Target, an immunity protein 35 domain-containing protein from Oxalobacteraceae: MSPINDSSALKLAEAKVRELGAACGDEFEIFGEETQEIEQGWVFFYNSADYVRTRNPLSALAGNGPLLVLRDGRIAVLSTSVSWQEAVIQVPHAETGWVA

Starting nanobody (VHH): QVQLVESGGGPVEAGGSLRLSCAASGRTFDIYVNAWFRQAPGKEREFLSVLHKHNDRTSIADSVKGRFTMSRDPAKITVYLQMNGLKPEDTAVYYCAAPSANHGGFPLGKLEYLDWGQGTQVTVSS

Modelled complex:
Amino acid sequence: MSPINDSSALKLAEAKVRELGAACGDEFEIFGEETQEIEQGWVFFYNSADYVRTRNPLSALAGNGPLLVLRDGRIAVLSTSVSWQEAVIQVPHAETGWVA
Amino acid sequence: QVQLVESGGGPVEAGGSLRLSCAASGRTFDIYVNAWFRQAPGKEREFLSVLHKHNDRTSIADSVKGRFTMSRDPAKITVYLQMNGLKPEDTAVYYCAAPSANHGGFPLGKLEYLDWGQGTQVTVSS
Repeated sequence: MSPINDSSALKLAEAKVRELGAACGDEFEIFGEETQEIEQGWVFFYNSADYVRTRNPLSALAGNGPLLVLRDGRIAVLSTSVSWQEAVIQVPHAETGWVA
Repeated sequence: QVQLVESGGGPVEAGGSLRLSCAASGRTFDIYVNAWFRQAPGKEREFLSVLHKHNDRTSIADSVKGRFTMSRDPAKITVYLQMNGLKPEDTAVYYCAAPSANHGGFPLGKLEYLDWGQGTQVTVSS
């Protein structure tokens, strides 16, 4: 299986972020400059589009765990109970499309 | 459920300082977002500050900008509100708020999605 590239990972993350925003009647946006590429894939950070544009603190998201997009294209929403660095370790191989 | 405990309130003279603490216990709380609100008698809860996204940013309400500062202790997962230059109009119950870690994200202004502490009283005498 061919791993996806960073451009495809971003498209997957944008689709997920659109779904998350729609679920609460809002528009969410990825901070592209904060994206972290790691061995397993990419960690994307997002917030509300209004917060990015206006810095209105009431538009800032709470509970918006970053998205890990794996190189096989699967997405894990990382817990916000720990740092993202710790959270990525906790992602099970079964969710990553792990190949034995 | 997140259990949040505020502390550090009390009486203080005008011009004085206090540091409020918010500690989580029991349930996992969101380490990327914690907020402080306050509520004076007969008023709505007023947003004061939010710490967002792994310490990369804090936002402070205009009414207290320059006097209040938010910070955290990463080792203890404790957040603080440093309050300087206190005035009688700062008298209120101060609340710490956070979402549970299981949310996919909600704007902070949707207060129904936040878990709240019981509050700590700050009383500023003239």

The site combined target loops at Ala60–Asn64 and Ser79–Ser83 with a helical turn at Pro57–Ser59. The nanobody's CDR1 lay mainly against Thr80–Trp84, CDR2 near Arg55 and Pro57, and CDR3 along Leu58–Gly63. Residues were numbered sequentially along each chain, without an antibody numbering scheme. All structures and binding effects were computed, and none was measured. Each variant was built on, and compared with, the best design so far, called the working design.

The first variant combined H52L and P107R. In CDR2, His52 had only grazed the target's Asn47, Tyr51 and Leu61, while Pro107 in CDR3 rested on its Ser59 and Leu61. Predicted affinity was higher, and this became the working design. Leu52 packed against the target's Tyr51, and Arg107 formed salt bridges with its Asp26 and Asp50 and a hydrogen bond to its Ser59. Charge pairing and nonpolar packing probably outweighed the hydrogen bonds lost from binder Gly104 and Lys110.

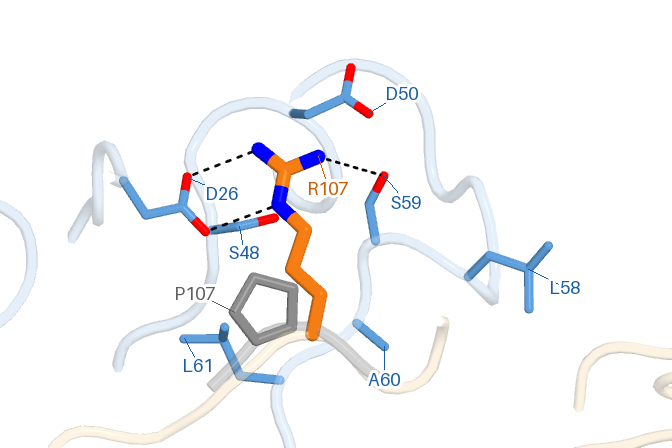
P107R near target Asp26, Asp50 and Ser59, with the old side chain gray, the new one orange and target residues blue. Each close-up shows one of several predicted models, with close polar atoms joined by dashes; the discussion ignores those that don't recur across predictions.

F106Y and L108P altered CDR3 residues whose backbones hydrogen-bonded to the target's Ala62 and Ala60, respectively. Predicted affinity fell sharply, and no reliable binding pose emerged. Proline lacks an amide hydrogen and restricts the backbone, so it may have disrupted this pairing, although the tyrosine could also have contributed.

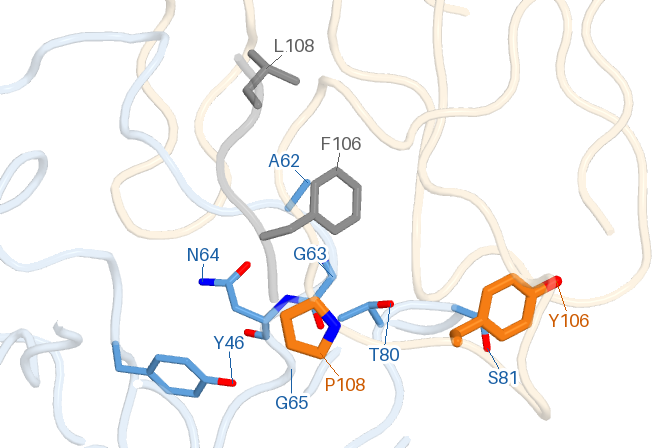
L108P and F106Y laid onto the earlier pose, near target Tyr46, Ala62 and Gly63.

H54Y and P99L replaced a CDR2 histidine lying against the target's Phe45 and a CDR3 proline against its Ala62. The variant had much lower predicted affinity and could not be docked with confidence. Either larger side chain might have crowded the interface.

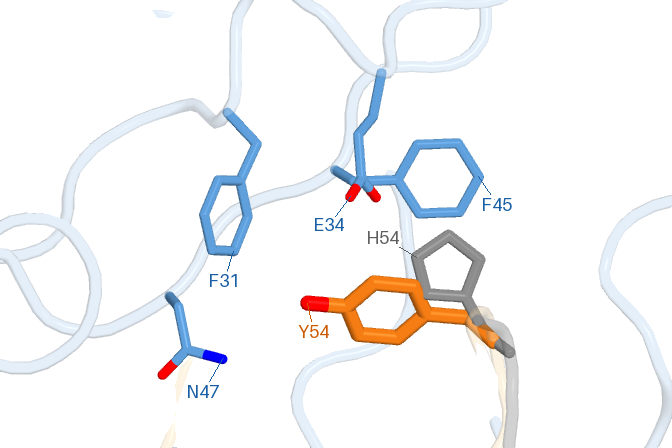
H54Y laid onto the earlier pose, near target Phe31, Glu34 and Phe45.

N102D changed a binder residue with no lasting target contact, and R107S replaced the arginine paired with the target's Asp26 and Asp50. Predicted affinity was far lower, and the pose became uncertain. Removing a positive charge while adding a negative one probably suited this acidic patch poorly.

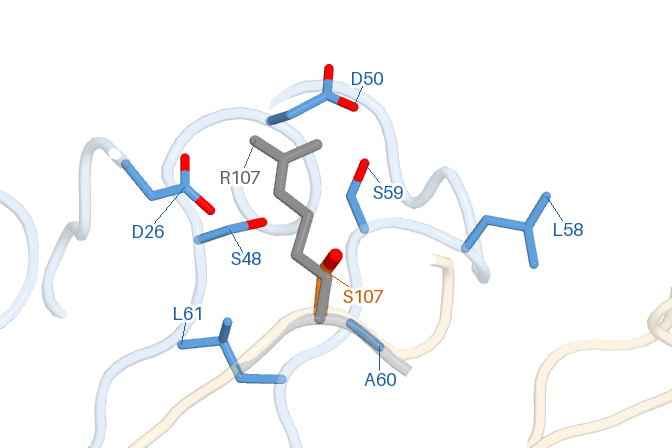
R107S near target Asp26, Asp50 and Ser59.

G105I, F106R and G109S were introduced together in CDR3. Gly105 had skimmed the target around Phe28 and Leu61, while Phe106 and Gly109 made backbone hydrogen bonds to its Ala62 and Leu58. Predicted affinity rose, and all three substitutions were carried forward. Ile105 packed against the target's Leu20, Phe28, Leu61, Gly63 and Asn64, both backbone bonds survived, and Ser109 added packing on its Leu58. Filling a hydrophobic space that glycine had left empty was a plausible explanation, though the isoleucine was never tested alone.

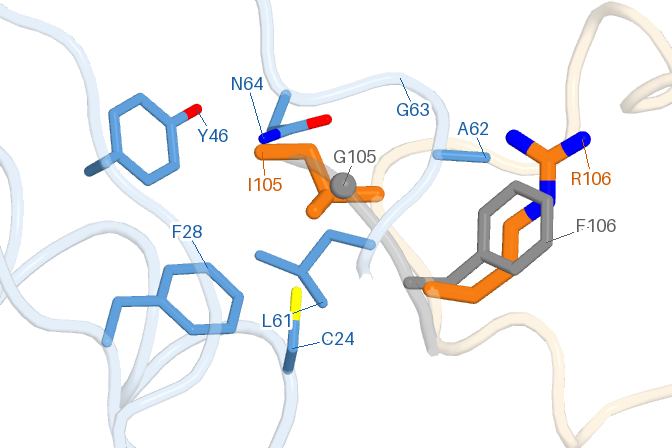
G105I and F106R near target Phe28, Leu61 and Ala62.

The next variant carried F29Y, at a CDR1 residue whose backbone bonded to the target's Thr80, and R107H, at the arginine bridging its Asp26 and Asp50. A large drop in predicted affinity followed, with no dependable pose. Histidine, shorter and mostly uncharged at neutral pH, was unlikely to sustain those salt bridges.

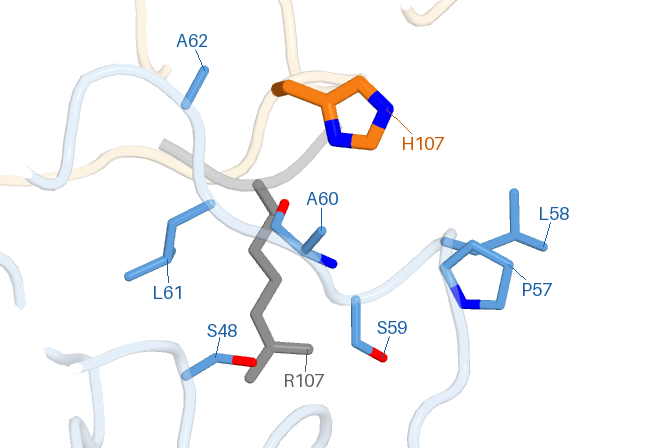
R107H near target Ser48, Ser59 and Leu61.

F29Q, D30Q and R107S changed the same binder positions plus Asp30, which bonded to the backbone of the target's Gly63 and touched its Thr80. Predicted affinity was again much lower, and the binder had no well-defined placement. Contacts in CDR1 and CDR3 may have been weakened at once.

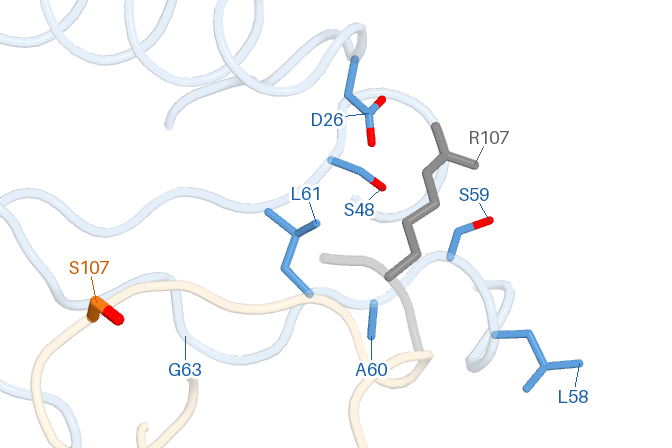
R107S laid onto the earlier pose, near target Asp26, Ser59 and Leu61.

R106G and R107K replaced adjacent arginines, the first bonded through its backbone to the target's Ala62 and the second paired with its aspartates. Predicted affinity was essentially unchanged, and the working design was retained. Gly106 preserved the backbone bond, and Lys107 kept the salt bridge to the target's Asp26, though not to Asp50. This suggested that position 106 needed little from its side chain, and that another long cation could serve at 107.

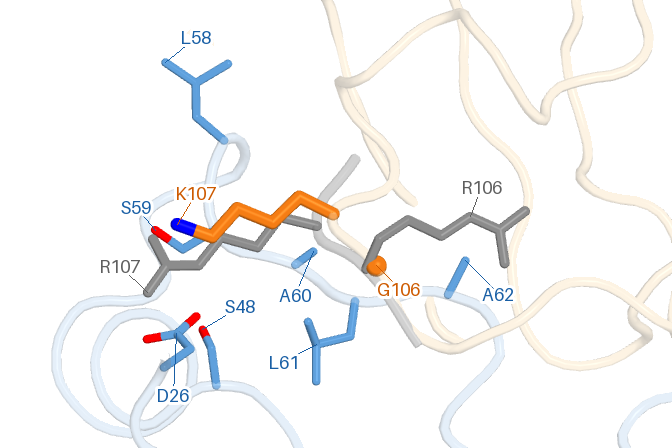
R107K and R106G near target Asp26, Ser59 and Ala62.

F29Y was then combined with N55L and R57E. Binder Phe29 had its backbone bond to the target's Thr80, while in CDR2 Asn55 touched the target's Glu34 and Arg57 sat near the like-charged target Arg55. Predicted affinity stayed about the same, and the variant was not adopted. Glu57 formed a salt bridge with that arginine and a hydrogen bond to the target's Tyr51, and Leu55 packed on its Phe31 and Glu34, but Tyr29 lost the backbone bond. Gains and losses may have cancelled. The tolerance of Tyr29 here also pointed to R107H as the likelier cause of the earlier drop.

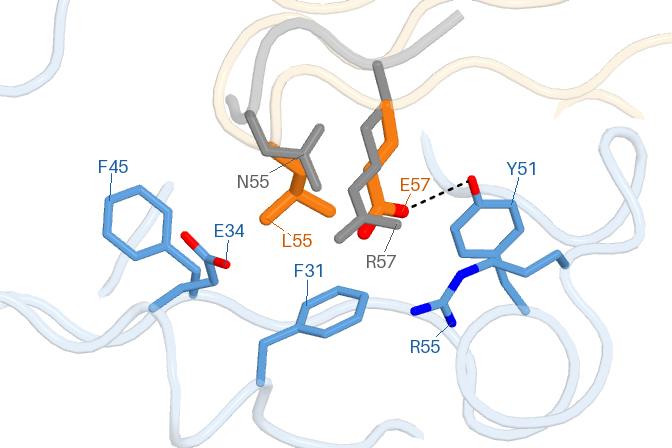
R57E and N55L near target Phe31, Glu34, Tyr51 and Arg55.

R107I and L108F replaced the salt-bridging arginine and its neighbour, which packed on the target's Leu58 and Ala60 and bonded to the Ala60 backbone. The result was far lower predicted affinity and no trustworthy pose. Isoleucine could not pair with aspartates, and phenylalanine may have been too bulky.

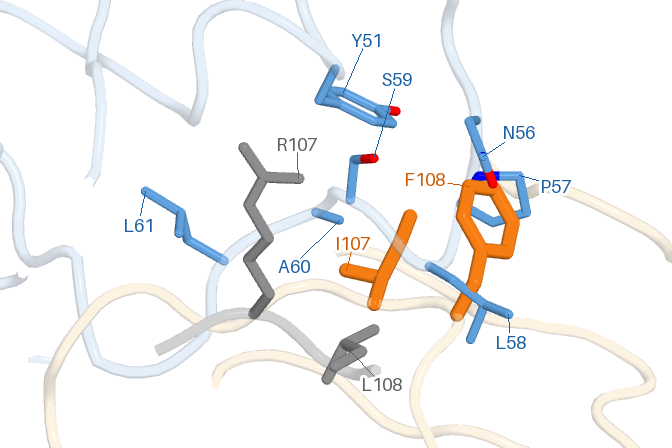
R107I and L108F laid onto the earlier pose, near target Leu58, Ser59 and Ala60.

A101G removed a methyl group from a CDR3 residue that had no persistent target contact in the working design. Predicted affinity was higher, and the substitution was kept. Gly101 made no stable contact either. Binder Val50, Arg57 and Ser59 gained packing on the target's Ala60, Arg55 and Tyr51, respectively, while CDR3 lost some contacts. Glycine may have let the loop settle differently, but similar shifts had brought no benefit with R106G and R107K, so the contacts did not explain the gain.

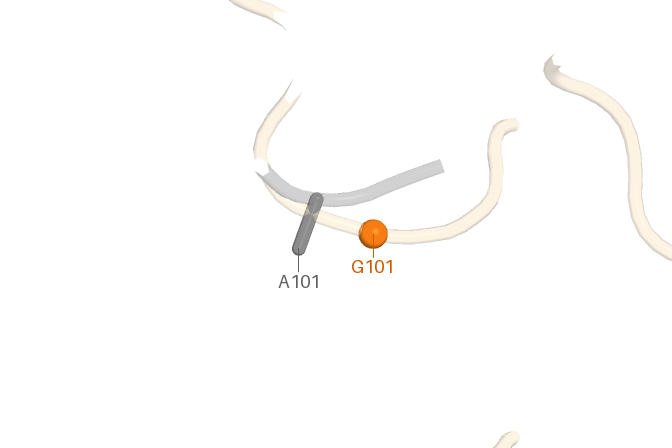
A101G, with no target residue close enough to be drawn.

I31F, H54K and R106L touched all three CDRs. Ile31 had bonded to the backbone of the target's Thr80 and packed along its Ser81–Ser83, His54 had hydrogen-bonded to its Glu34 and rested on Phe45, and Arg106 had contacted its Ala62. Predicted affinity dropped steeply. Binder Phe31 and Leu106 kept their backbone bonds, but Lys54 lost the bond to Glu34, and binder Tyr32 left the target's Pro66. These modest changes did not fully account for so large a loss.

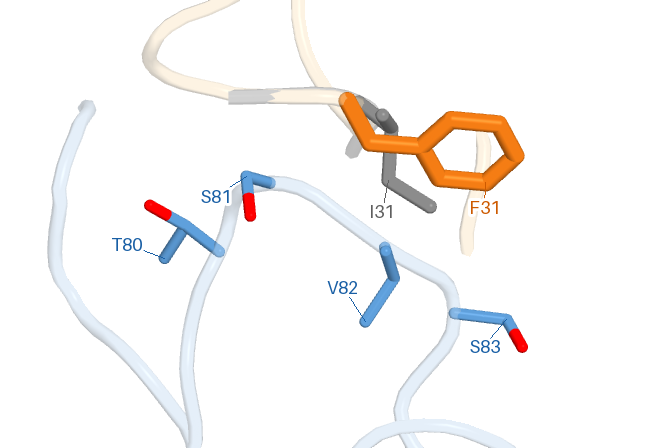
I31F near target Thr80, Ser81, Val82 and Ser83.

F29Q and D30S replaced the CDR1 residues that bonded to the target's Thr80 and Gly63. This variant had much lower predicted affinity. Gln29 only brushed Thr80, Ser30 held no lasting contact, and binder Ile31 and Tyr32 lost their bonds to the target's Thr80 and Trp84. The spread of the damage suggested that one or both original residues helped position the whole loop.

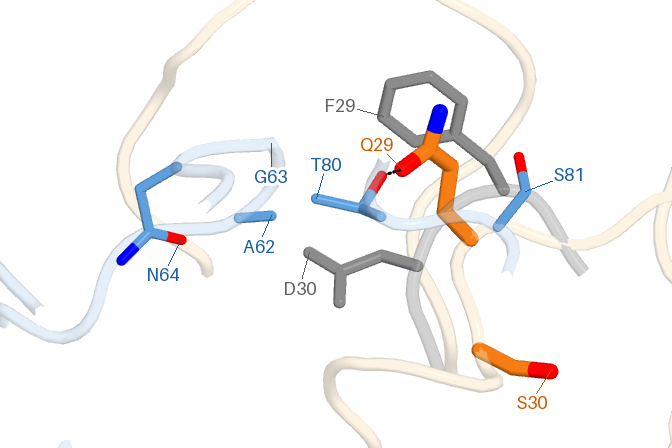
F29Q and D30S near target Gly63, Thr80 and Ser81.

L52N and H54G altered CDR2, where Leu52 packed on the target's Tyr51 and His54 engaged its Glu34 and Phe45. Predicted affinity was far lower. Both new residues made only glancing contact, and binder Asn55 lost its hydrogen bond to the target's Glu34. A polar amide and a glycine probably covered these aromatic rings poorly.

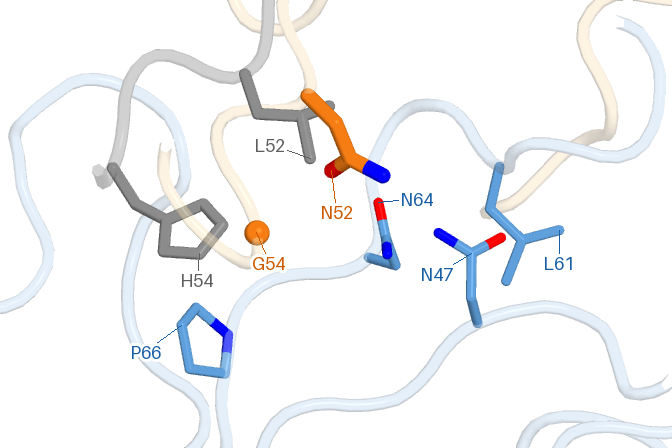
H54G and L52N, with the old binder laid onto the new pose, near target Asn47, Leu61 and Asn64.

T28R and R107Y replaced a CDR1 threonine that scarcely reached the target's Ser81 and the arginine held by its Asp26, Asp50 and Ser59. Predicted affinity declined greatly, and no convincing pose was found. Tyrosine offered length but no charge, making it the likelier cause.

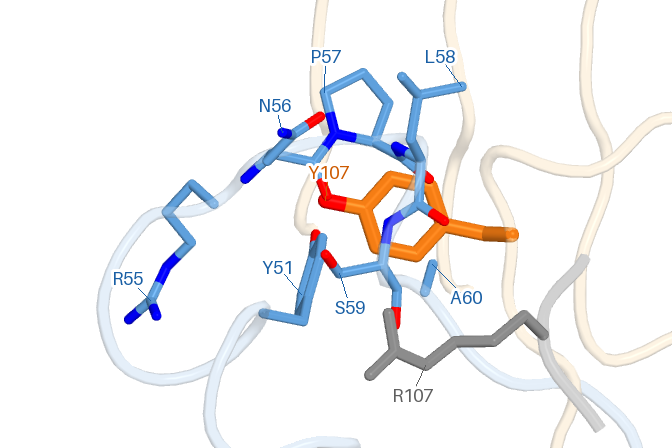
R107Y laid onto the earlier pose, near target Tyr51, Pro57 and Ser59.

D30Y, G104L and R107T changed the aspartate bonded to the target's Gly63, a glycine just touching its Ala62 and Gly63, and the salt-bridging arginine. Much lower predicted affinity came with an unresolved pose. Lost polar contacts and added bulk could both have contributed.

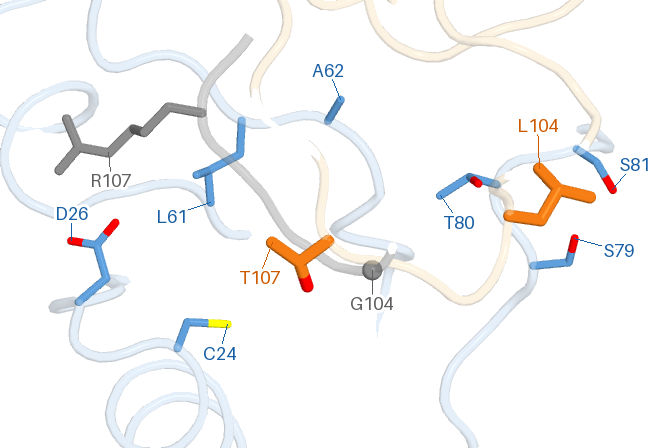
R107T and G104L laid onto the earlier pose, near target Asp26, Leu61 and Ala62.

D30G, Y32S and L108V each shortened a binder side chain. Asp30 had bonded to the target's Gly63, Tyr32 had packed on its Pro66 and Thr80 and bonded to the Trp84 backbone, and Leu108 had paired with its Ala60. Predicted affinity fell a long way. Val108 preserved its backbone bond, whereas Gly30 and Ser32 retained contact only with Thr80, and binder Phe29 and Ile31 lost their bonds to it. The loss therefore probably arose in CDR1.

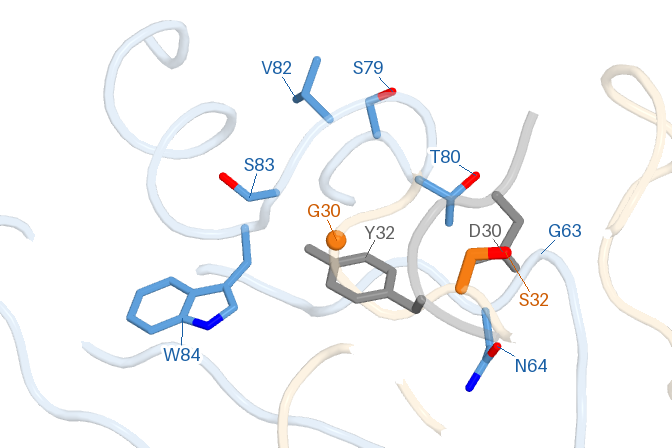
Y32S and D30G near target Gly63, Thr80 and Trp84.

I31S, S59R and R107G replaced the isoleucine along the target's Ser81–Ser83, a CDR2 serine bonded to its Tyr51 and Arg55 backbone, and the arginine at its acidic patch. Predicted affinity was far lower, with no credible pose. Besides removing packing and salt bridges, these substitutions may have forced a large cation against the target's Arg55.

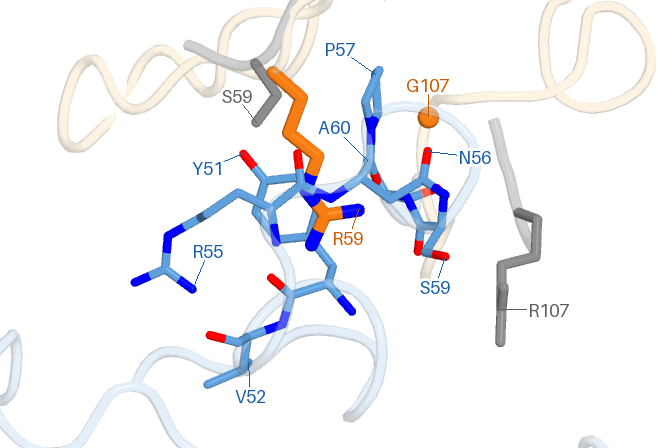
S59R and R107G laid onto the earlier pose, near target Tyr51, Arg55 and Pro57.

D30E lengthened the side chain bonded to the target's Gly63, and P99R replaced the proline resting on its Ala62. Predicted affinity was much lower. The binder shifted: Arg99 still touched Ala62, but Glu30 lost the Gly63 bond, and binder Phe29 and Ile31 lost theirs to the target's Thr80, despite new contacts elsewhere. Either longer side chain could have displaced CDR1.

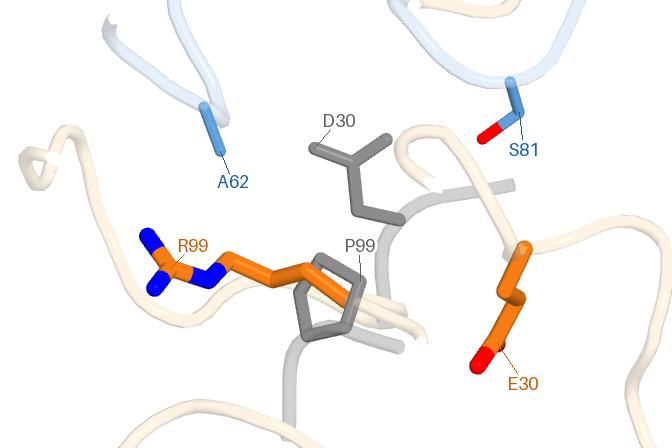
D30E and P99R, with the old binder laid onto the new pose, near target Ala62 and Ser81.

The best design overall carried H52L, A101G, G105I, F106R, P107R and G109S. Its interface was modelled with confidence, and its predicted affinity was far higher than that of the starting nanobody.

Final design: QVQLVESGGGPVEAGGSLRLSCAASGRTFDIYVNAWFRQAPGKEREFLSVLLKHNDRTSIADSVKGRFTMSRDPAKITVYLQMNGLKPEDTAVYYCAAPSGNHGIRRLSKLEYLDWGQGTQVTVSS

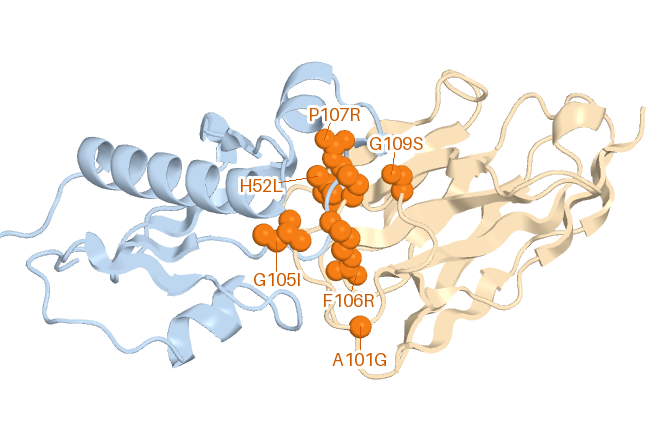
The final complex, with the target pale blue, the binder pale orange and side chains that differ from the start as orange spheres.

Because most substitutions were tested in groups, preferences at individual positions remained inferences. In CDR3, the predictions favored arginine, or possibly lysine, at 107 facing the target's Asp26 and Asp50, a hydrophobic residue at 105 against its Leu20, Phe28 and Leu61, and glycine at 101. Binder positions 106 and 108 held the target's Ala62 and Ala60 through the backbone, with some freedom of side chain at 106. In CDR1, the predictions favored keeping Phe29, Asp30, Ile31 and Tyr32 against the target's Gly63 and Thr80–Trp84. In CDR2, they favored a nonpolar residue at 52 on the target's Tyr51, histidine at 54 beside its Glu34 and Phe45, and a small hydrogen-bonding residue at 59. They argued against exchanging the binder's Arg107 for an uncharged residue, placing proline at 108, enlarging Pro99, replacing Asp30, or trimming the side chains that packed against the target in CDR1 and CDR2.